# A nanobody against a FeoA domain protein

The target is a FeoA domain-containing protein from Bowdeniella nasicola, and the binder is a 119-residue nanobody. Every structure and outcome here is a computational prediction, and none comes from an assay.

Target sequence: MTLAQLIAAAPRRGLHRRLPAGSLRITDIDVVPAARLRVREMGLRVGQVIRIAQRGAFGGLVLAIGTSRVAIDRATAQHISVEEIQP

Starting nanobody: QVQLVESGGGLVQPGGSLRLSCAASGSTSGVQVYGWYRQAPGEQRESVASMFVFFGNKYADSVKGRFTISRDNAKNTVALQMNSLKPEDTAVYYCHAGAGGPGSFNDYWGQGTQVTVSS

A model of the two together, with the target as the first chain:
Amino acid sequence: MTLAQLIAAAPRRGLHRRLPAGSLRITDIDVVPAARLRVREMGLRVGQVIRIAQRGAFGGLVLAIGTSRVAIDRATAQHISVEEIQP
Amino acid sequence: QVQLVESGGGLVQPGGSLRLSCAASGSTSGVQVYGWYRQAPGEQRESVASMFVFFGNKYADSVKGRFTISRDNAKNTVALQMNSLKPEDTAVYYCHAGAGGPGSFNDYWGQGTQVTVSS
Repeated sequence: MTLAQLIAAAPRRGLHRRLPAGSLRITDIDVVPAARLRVREMGLRVGQVIRIAQRGAFGGLVLAIGTSRVAIDRATAQHISVEEIQP
Repeated sequence: QVQLVESGGGLVQPGGSLRLSCAASGSTSGVQVYGWYRQAPGEQRESVASMFVFFGNKYADSVKGRFTISRDNAKNTVALQMNSLKPEDTAVYYCHAGAGGPGSFNDYWGQGTQVTVSS
């Protein structure tokens, strides 16, 4: 399930879908080759544990990656696959 | 800390043009997105245009082809060129910067500049 699909499947609260609260593990990153190094330098790599911290503009997201926060656009969120980590 | 100051608002006739400018100061090295938002009376604030430092520019459907977001790195300014203005574009326009770092992602806002499109 991609980050974009996870957000689209979330229950609504008013006009916006509720953000998933739990930790996620990245299972796949399918970005164009030119973007792979940049995405990896932001801390987005297979096996990385992340959380969705807030919504960004135009379907973008702010992710928590360890102690860092990064903003990604919608297109990047459509190409990062994750699985939920159960407590 | 990022500080943002907007300028360039005003009164213009339909079909006219305006260029908004946003001067950014302070610690801007952590900024990952610049944006323009607008709020009309009785409406919620909406995204107009965003510039993701790593992922390019995005626009609301209602302004595509008419508005252009740009950045002047030498002056540390972000601009919104607004062409073919319509009465529906009347709003207070706010500059936005989103900056990430250890433990946080902070949203910084200017005080806004009024744009009025009226015949």

Residues are numbered sequentially along each chain, not by an antibody scheme. In the starting design, CDR1's Gln32 hydrogen bonds to the backbone of target Arg69 and Ala71. CDR2 lays Phe52, Phe54 and Phe55 across a patch that includes target Met42 and Ile72, while its Lys58 forms a salt bridge with target Asp73. In CDR3, Gly103 pairs backbone to backbone with target Thr67, and Phe105 rests on target Val62, Arg69 and Ala71.

Each variant carries swaps in the nanobody and is compared with the parent, the best design so far.

## CDR2 and CDR3

Phe55Ile + Lys58Asp underperforms the parent in silico by a wide margin. In the parent, Phe55 covers target Met42, Ile72, Asp73 and Thr76, and Lys58 pairs with Asp73. The variant cannot be placed reliably. Losing the ring and bringing an acid near Asp73 are both plausible costs, but they cannot be separated here.

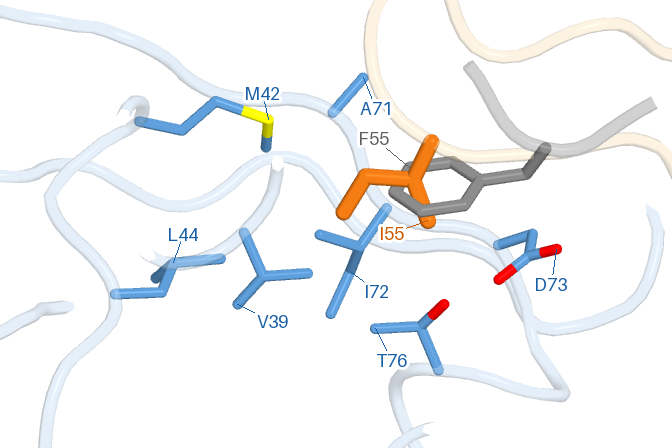
Phe55Ile near target Met42, Ile72, Asp73 and Thr76, with the old side chain gray, the new one orange and target residues blue. Each close-up shows one of several predicted models, with close polar atoms joined by dashes; the description keeps to bonds found in a majority of the models.

Ser104Asp + Asp107Tyr also underperforms heavily. These CDR3 positions only graze target Arg69 and Gln54, respectively. An aspartate near an arginine looks attractive, yet no dependable pose emerges, and such light contacts do not explain why.

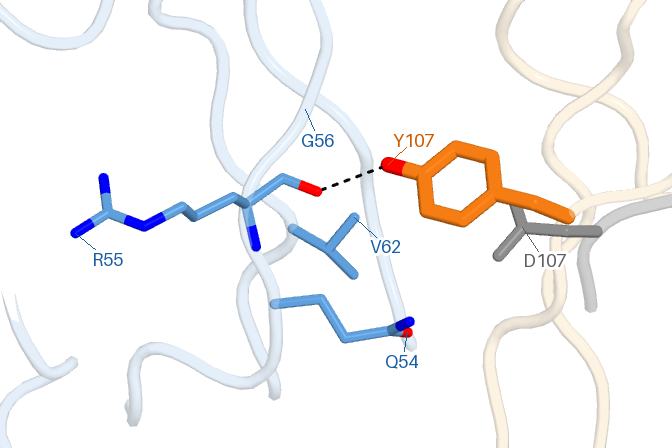
Asp107Tyr with target Gln54, Arg55, Gly56 and Val62.

Gly100Ala outperforms the parent in silico. The CDR3 glycine hardly reaches target Arg69, whereas alanine rests against it, and the nanobody's Gly103 gains a backbone hydrogen bond to the same arginine. The methyl group may both fill a small gap and steady the loop. This variant becomes the parent.

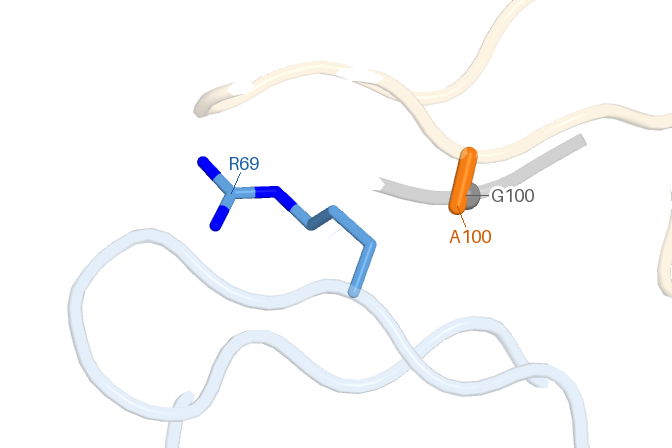
Gly100Ala beside target Arg69.

## CDR2 and its neighbours

With Phe52Tyr, the design outperforms its parent. Tyrosine keeps the ring's contacts with target Ile72 and Asp73, adds Gly60 and Ala71, and hydrogen bonds to the backbone of target Ala57. The hydroxyl seems to find a polar partner without disturbing the aromatic fit. Tyr52 is carried forward alongside Ala100.

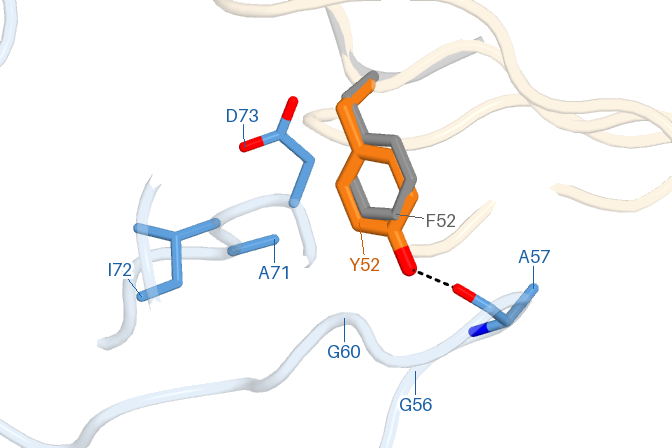
Phe52Tyr among target Ala57, Gly60, Ala71, Ile72 and Asp73.

Gly56Tyr underperforms sharply. This CDR2 glycine just brushes target Asp73, and with tyrosine there the complex has no trustworthy model. Glycine can adopt backbone angles that other residues resist, so the loop may need it for its shape.

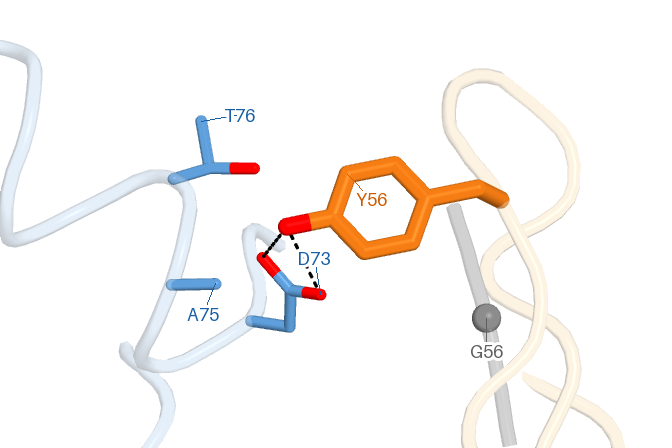
Gly56Tyr near target Asp73, Ala75 and Thr76.

Tyr59Phe performs on a par with the parent. Either ring at this CDR2 position only skims target Phe58, so the hydroxyl appears to contribute little. Tyr59 stays.

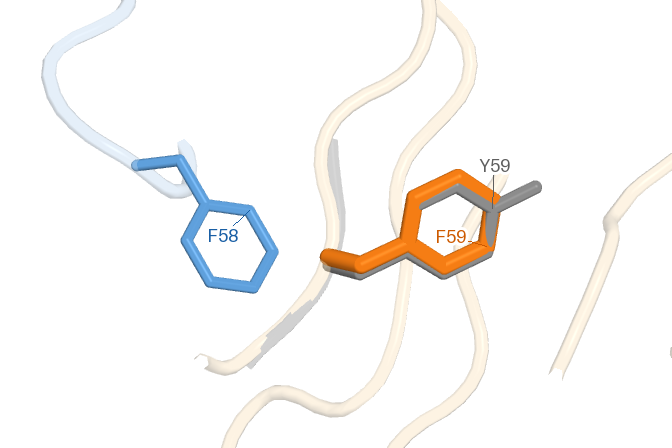
Tyr59Phe beside target Phe58.

Tyr52Trp underperforms by a large margin. The parent's tyrosine fits among target Gly60, Ala71, Ile72 and Asp73, while tryptophan leaves the binding mode uncertain. Its double ring is probably too bulky for the site.

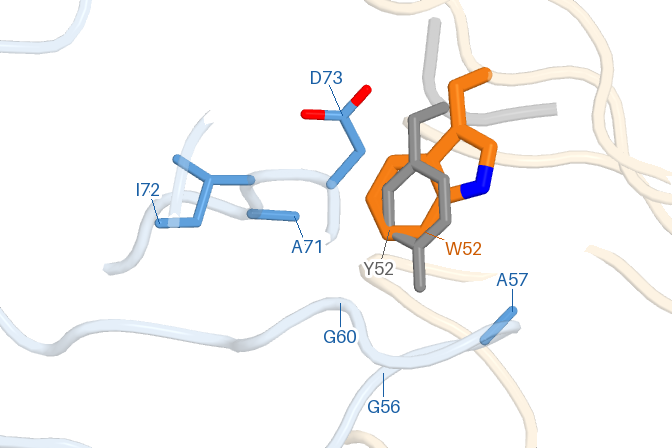
Tyr52Trp among target Ala57, Gly60, Ala71 and Ile72.

Phe55Leu + Ser104Val underperforms, though less drastically. Leucine still meets target Met42, Ile72 and Asp73 but no longer reaches Thr76. Valine keeps a faint contact with target Arg69 and loses the one with Thr67, and the nanobody's Tyr52 slips off target Gly60. Thinner packing could explain the decline, although neither swap is isolated.

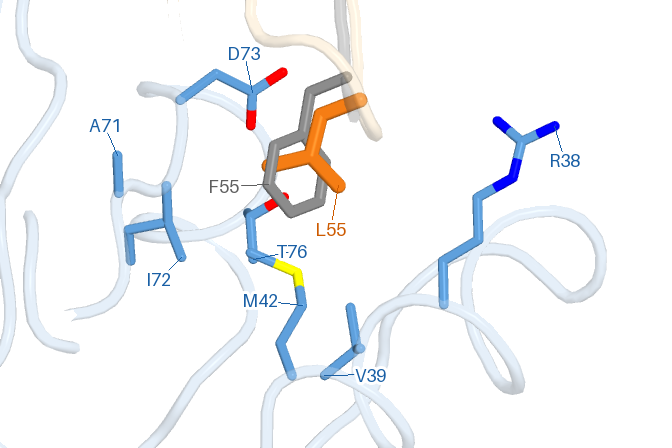
Phe55Leu with target Met42, Ile72, Asp73 and Thr76.

Gly56Arg falls far short of the parent in silico. Although the glycine lies near target Asp73, offering a positive charge yields no credible pose. Two quite different side chains have now fared poorly here, which suggests a need for glycine's small size or flexibility.

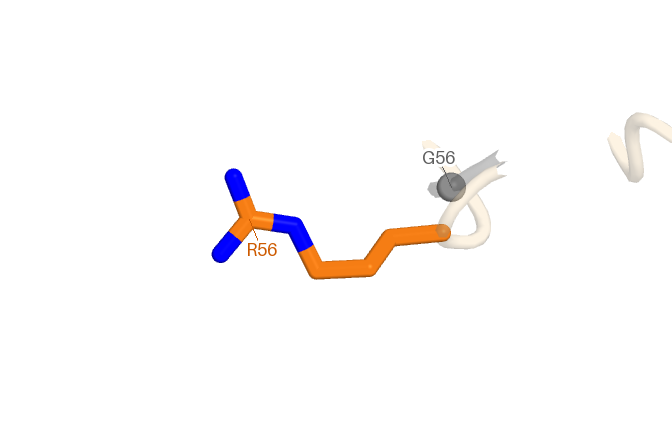
Gly56Arg, with no target residue close enough to be drawn.

For Phe55Arg + Lys58Val, the underperformance is again severe. Arginine puts a charge where the ring covered target Met42 and Ile72. Valine shortens a lysine that, in this parent, leans on target Phe58 but no longer pairs with Asp73. The variant has no reliable placement, and either swap could be responsible.

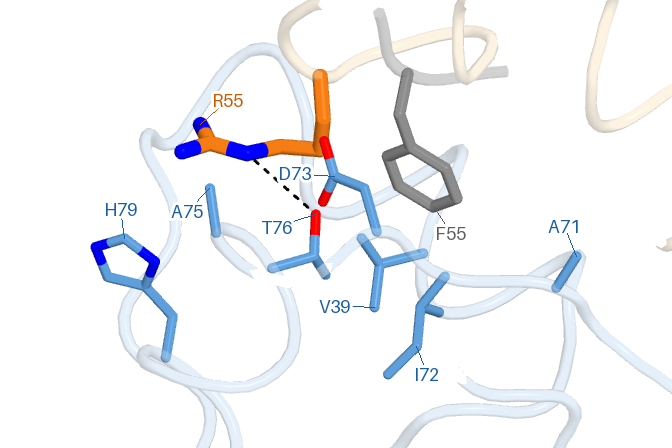
Phe55Arg near target Val39, Ile72, Asp73 and Thr76.

Val33Trp + Tyr52Asn greatly underperforms the parent. CDR1's Val33 lightly touches target Ala71, and Tyr52 lies against that same residue. With much more bulk at one position and no ring at the other, the pose becomes uncertain. Crowding and lost packing are both possible causes.

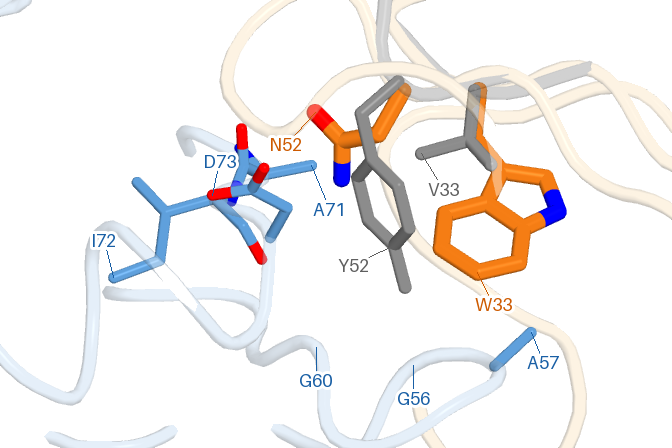
Tyr52Asn + Val33Trp laid onto the parent's pose, with target Ala57, Gly60, Ala71 and Ile72.

Gly56Ser + Gly101Met underperforms just as categorically, ranking far below the parent. The two glycines make only glancing contacts, Gly56 with target Asp73 and CDR3's Gly101 with target Thr67. No convincing complex is predicted. That fits a need for glycine at position 56, but the methionine may be at fault instead.

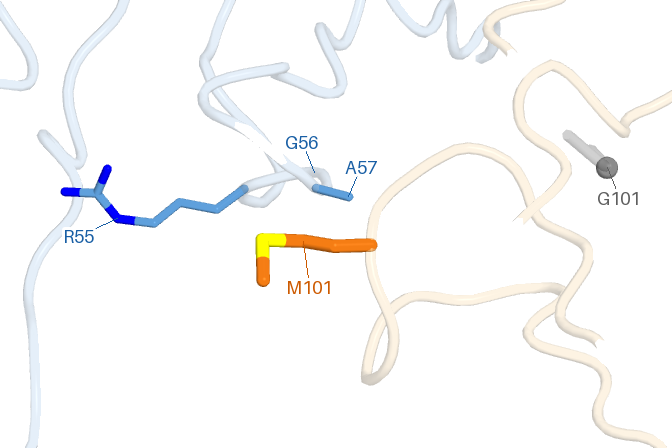
Gly101Met laid onto the parent's pose, near target Arg55, Gly56 and Ala57.

## Around target Ala71 and Asp73

Val33Ile + Lys58Tyr outperforms the parent in silico. Isoleucine, one carbon larger than valine, turns a marginal contact with target Ala71 into real packing. Where lysine met only target Phe58, tyrosine also lies against Asp73 and Arg74 and hydrogen bonds to Asp73 and the backbone of Ala75. The nanobody's Gly56 gains a backbone hydrogen bond to Asp73 as well. The credit cannot be divided, and both swaps join Tyr52 and Ala100 in the new parent.

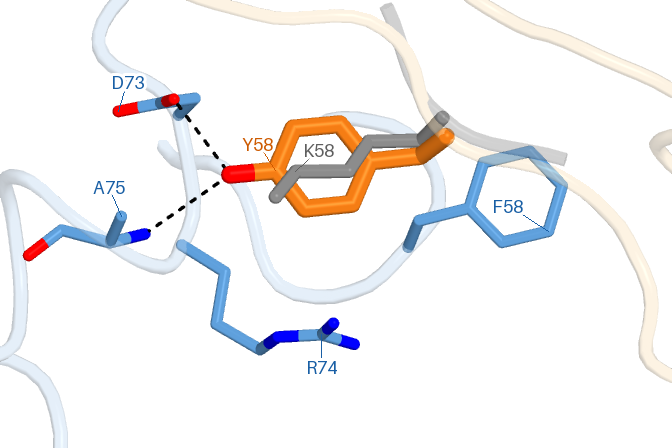
Lys58Tyr with target Phe58, Asp73, Arg74 and Ala75.

Tyr52Phe, a reversion, comes out level with this parent. The ring stays against target Gly60, Ile72 and Asp73, but the Ala71 contact and the hydrogen bond to Ala57 disappear, as does the bond from nanobody Gly56 to Asp73. The hydroxyl helped earlier, so its value apparently depends on the rest of the interface. Tyr52 is retained.

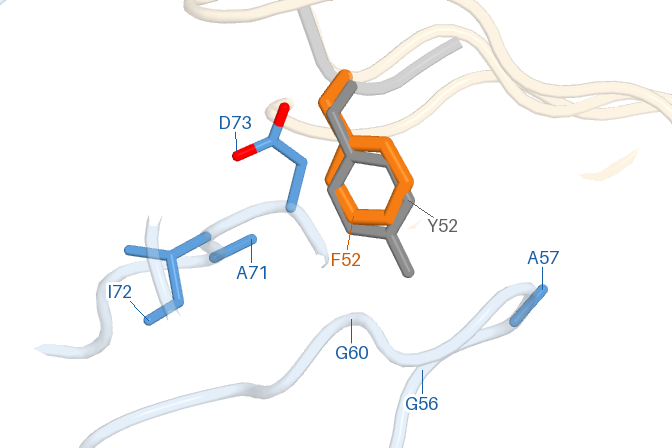
Tyr52Phe among target Ala57, Gly60, Ile72 and Asp73.

Tyr52Ser underperforms dramatically. Serine keeps a hydroxyl but is too short to replace the ring's contacts from target Gly60 to Asp73, and the variant finds no dependable pose. Taken with the phenylalanine result, this suggests that the ring matters more than the hydroxyl.

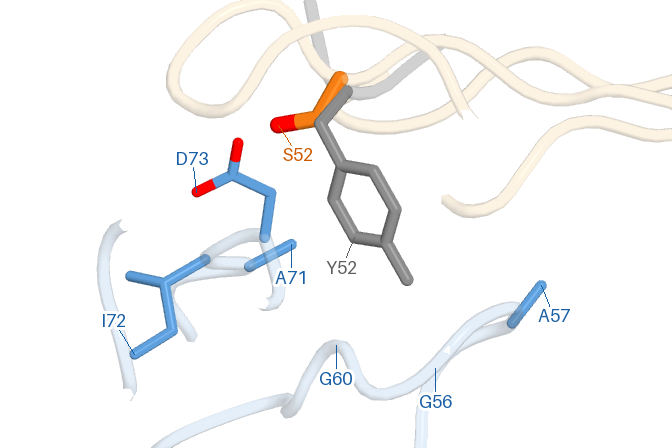
Tyr52Ser laid onto the parent's pose, with target Ala57, Gly60, Ala71 and Ile72.

## The target's Thr67 and Asp73 loops

Pro102His neither outperforms nor underperforms the parent. The CDR3 proline scarcely meets target Thr67, while histidine lies against it and forms a hydrogen bond. Those gains may be offset by the loss of proline's rigidity. Pro102 remains.

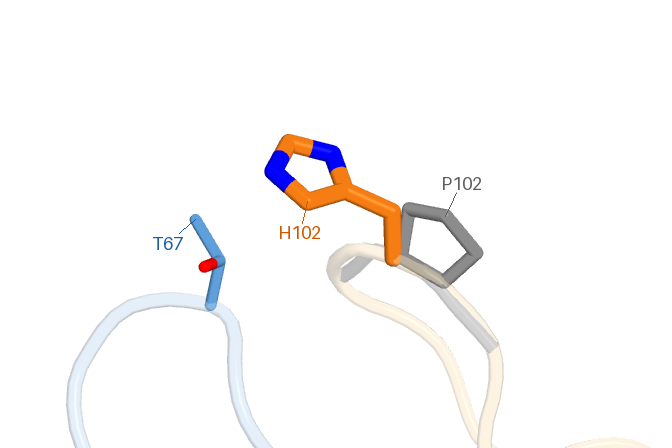
Pro102His beside target Thr67.

Tyr52Phe + Tyr58Arg underperforms by a long way. Phenylalanine keeps its packing but lacks the bond to target Ala57. Arginine retains target Phe58 and forms a salt bridge with Asp73, yet gives up tyrosine's contacts with Arg74 and Ala75. The bond from nanobody Gly56 to Asp73 is also lost. Since Tyr52Phe alone makes little difference, the arginine, or its combination with phenylalanine, is the likely cause. A salt bridge seems a poor substitute for the tyrosine here.

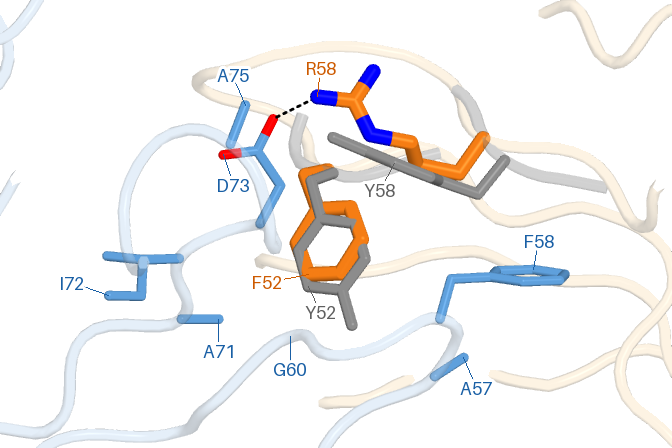
Tyr52Phe + Tyr58Arg with target Ala57, Phe58, Ile72, Asp73 and Ala75.

With Tyr52Glu, the design drastically underperforms in silico. The ring's contacts give way to an unresolved binding mode. Glutamate probably covers target Ala71 and Ile72 poorly, and it also brings a negative charge close to Asp73.

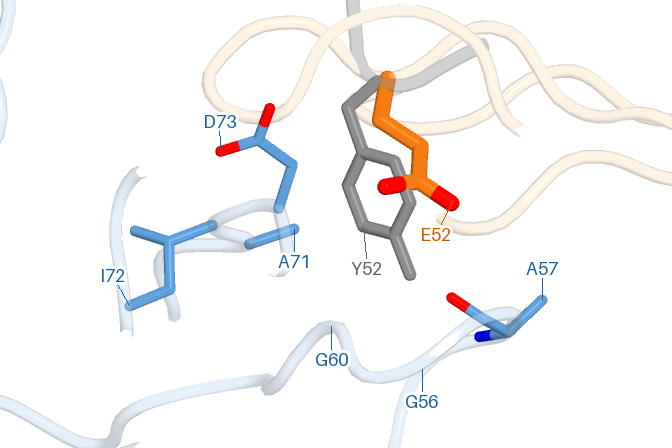
Tyr52Glu laid onto the parent's pose, with target Ala71, Ile72 and Asp73.

Gly103Trp roughly matches the parent. This CDR3 position keeps its backbone hydrogen bonds to target Thr67 and Arg69, and the new ring settles against Thr67. The backbone seems to do the work, so even a large side chain fits without clear benefit. Gly103 stays.

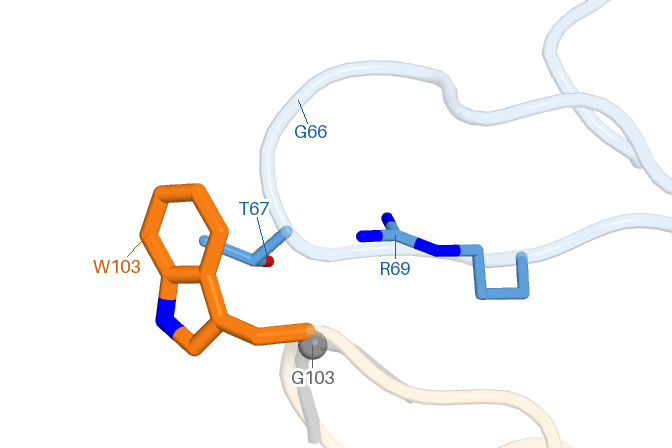
Gly103Trp near target Gly66, Thr67 and Arg69.

## The whole interface

The best design carries Val33Ile + Phe52Tyr + Lys58Tyr + Gly100Ala. It far outperforms the starting design in silico, and its interface is predicted with confidence.

Final nanobody: QVQLVESGGGLVQPGGSLRLSCAASGSTSGVQIYGWYRQAPGEQRESVASMYVFFGNYYADSVKGRFTISRDNAKNTVALQMNSLKPEDTAVYYCHAGAAGPGSFNDYWGQGTQVTVSS

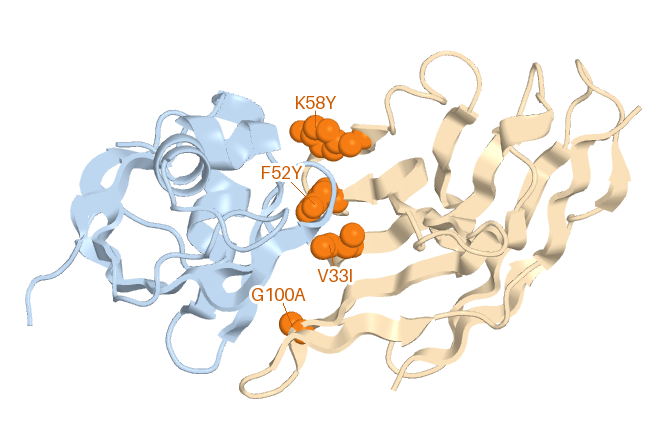
The final complex, with the target pale blue, the nanobody pale orange and side chains that differ from the start as orange spheres.

The predictions favor an aromatic CDR2 spread around target Ile72 and Asp73. Nanobody position 52 suits a single six-membered ring, with tyrosine at least as good as phenylalanine. At 58 they favor tyrosine, which combines packing with hydrogen bonds. Phe55 is best kept over target Met42 and Ile72, although its replacements all come paired with other swaps, and position 56 is best left as glycine.

Along the target strand bearing Arg69 and Ala71, the models favor small nonpolar additions: alanine at nanobody position 100 and, alongside Tyr58, isoleucine at 33. The nanobody's Gln32, Phe54 and Phe105 keep their contacts from start to finish, but their importance is untested.

The predictions argue against tryptophan or ringless polar residues at 52, bulky side chains at 56, and trading the tyrosine at 58 for a charge. Extra contacts with target Thr67 from positions 102 and 103 are tolerated but bring no predicted gain.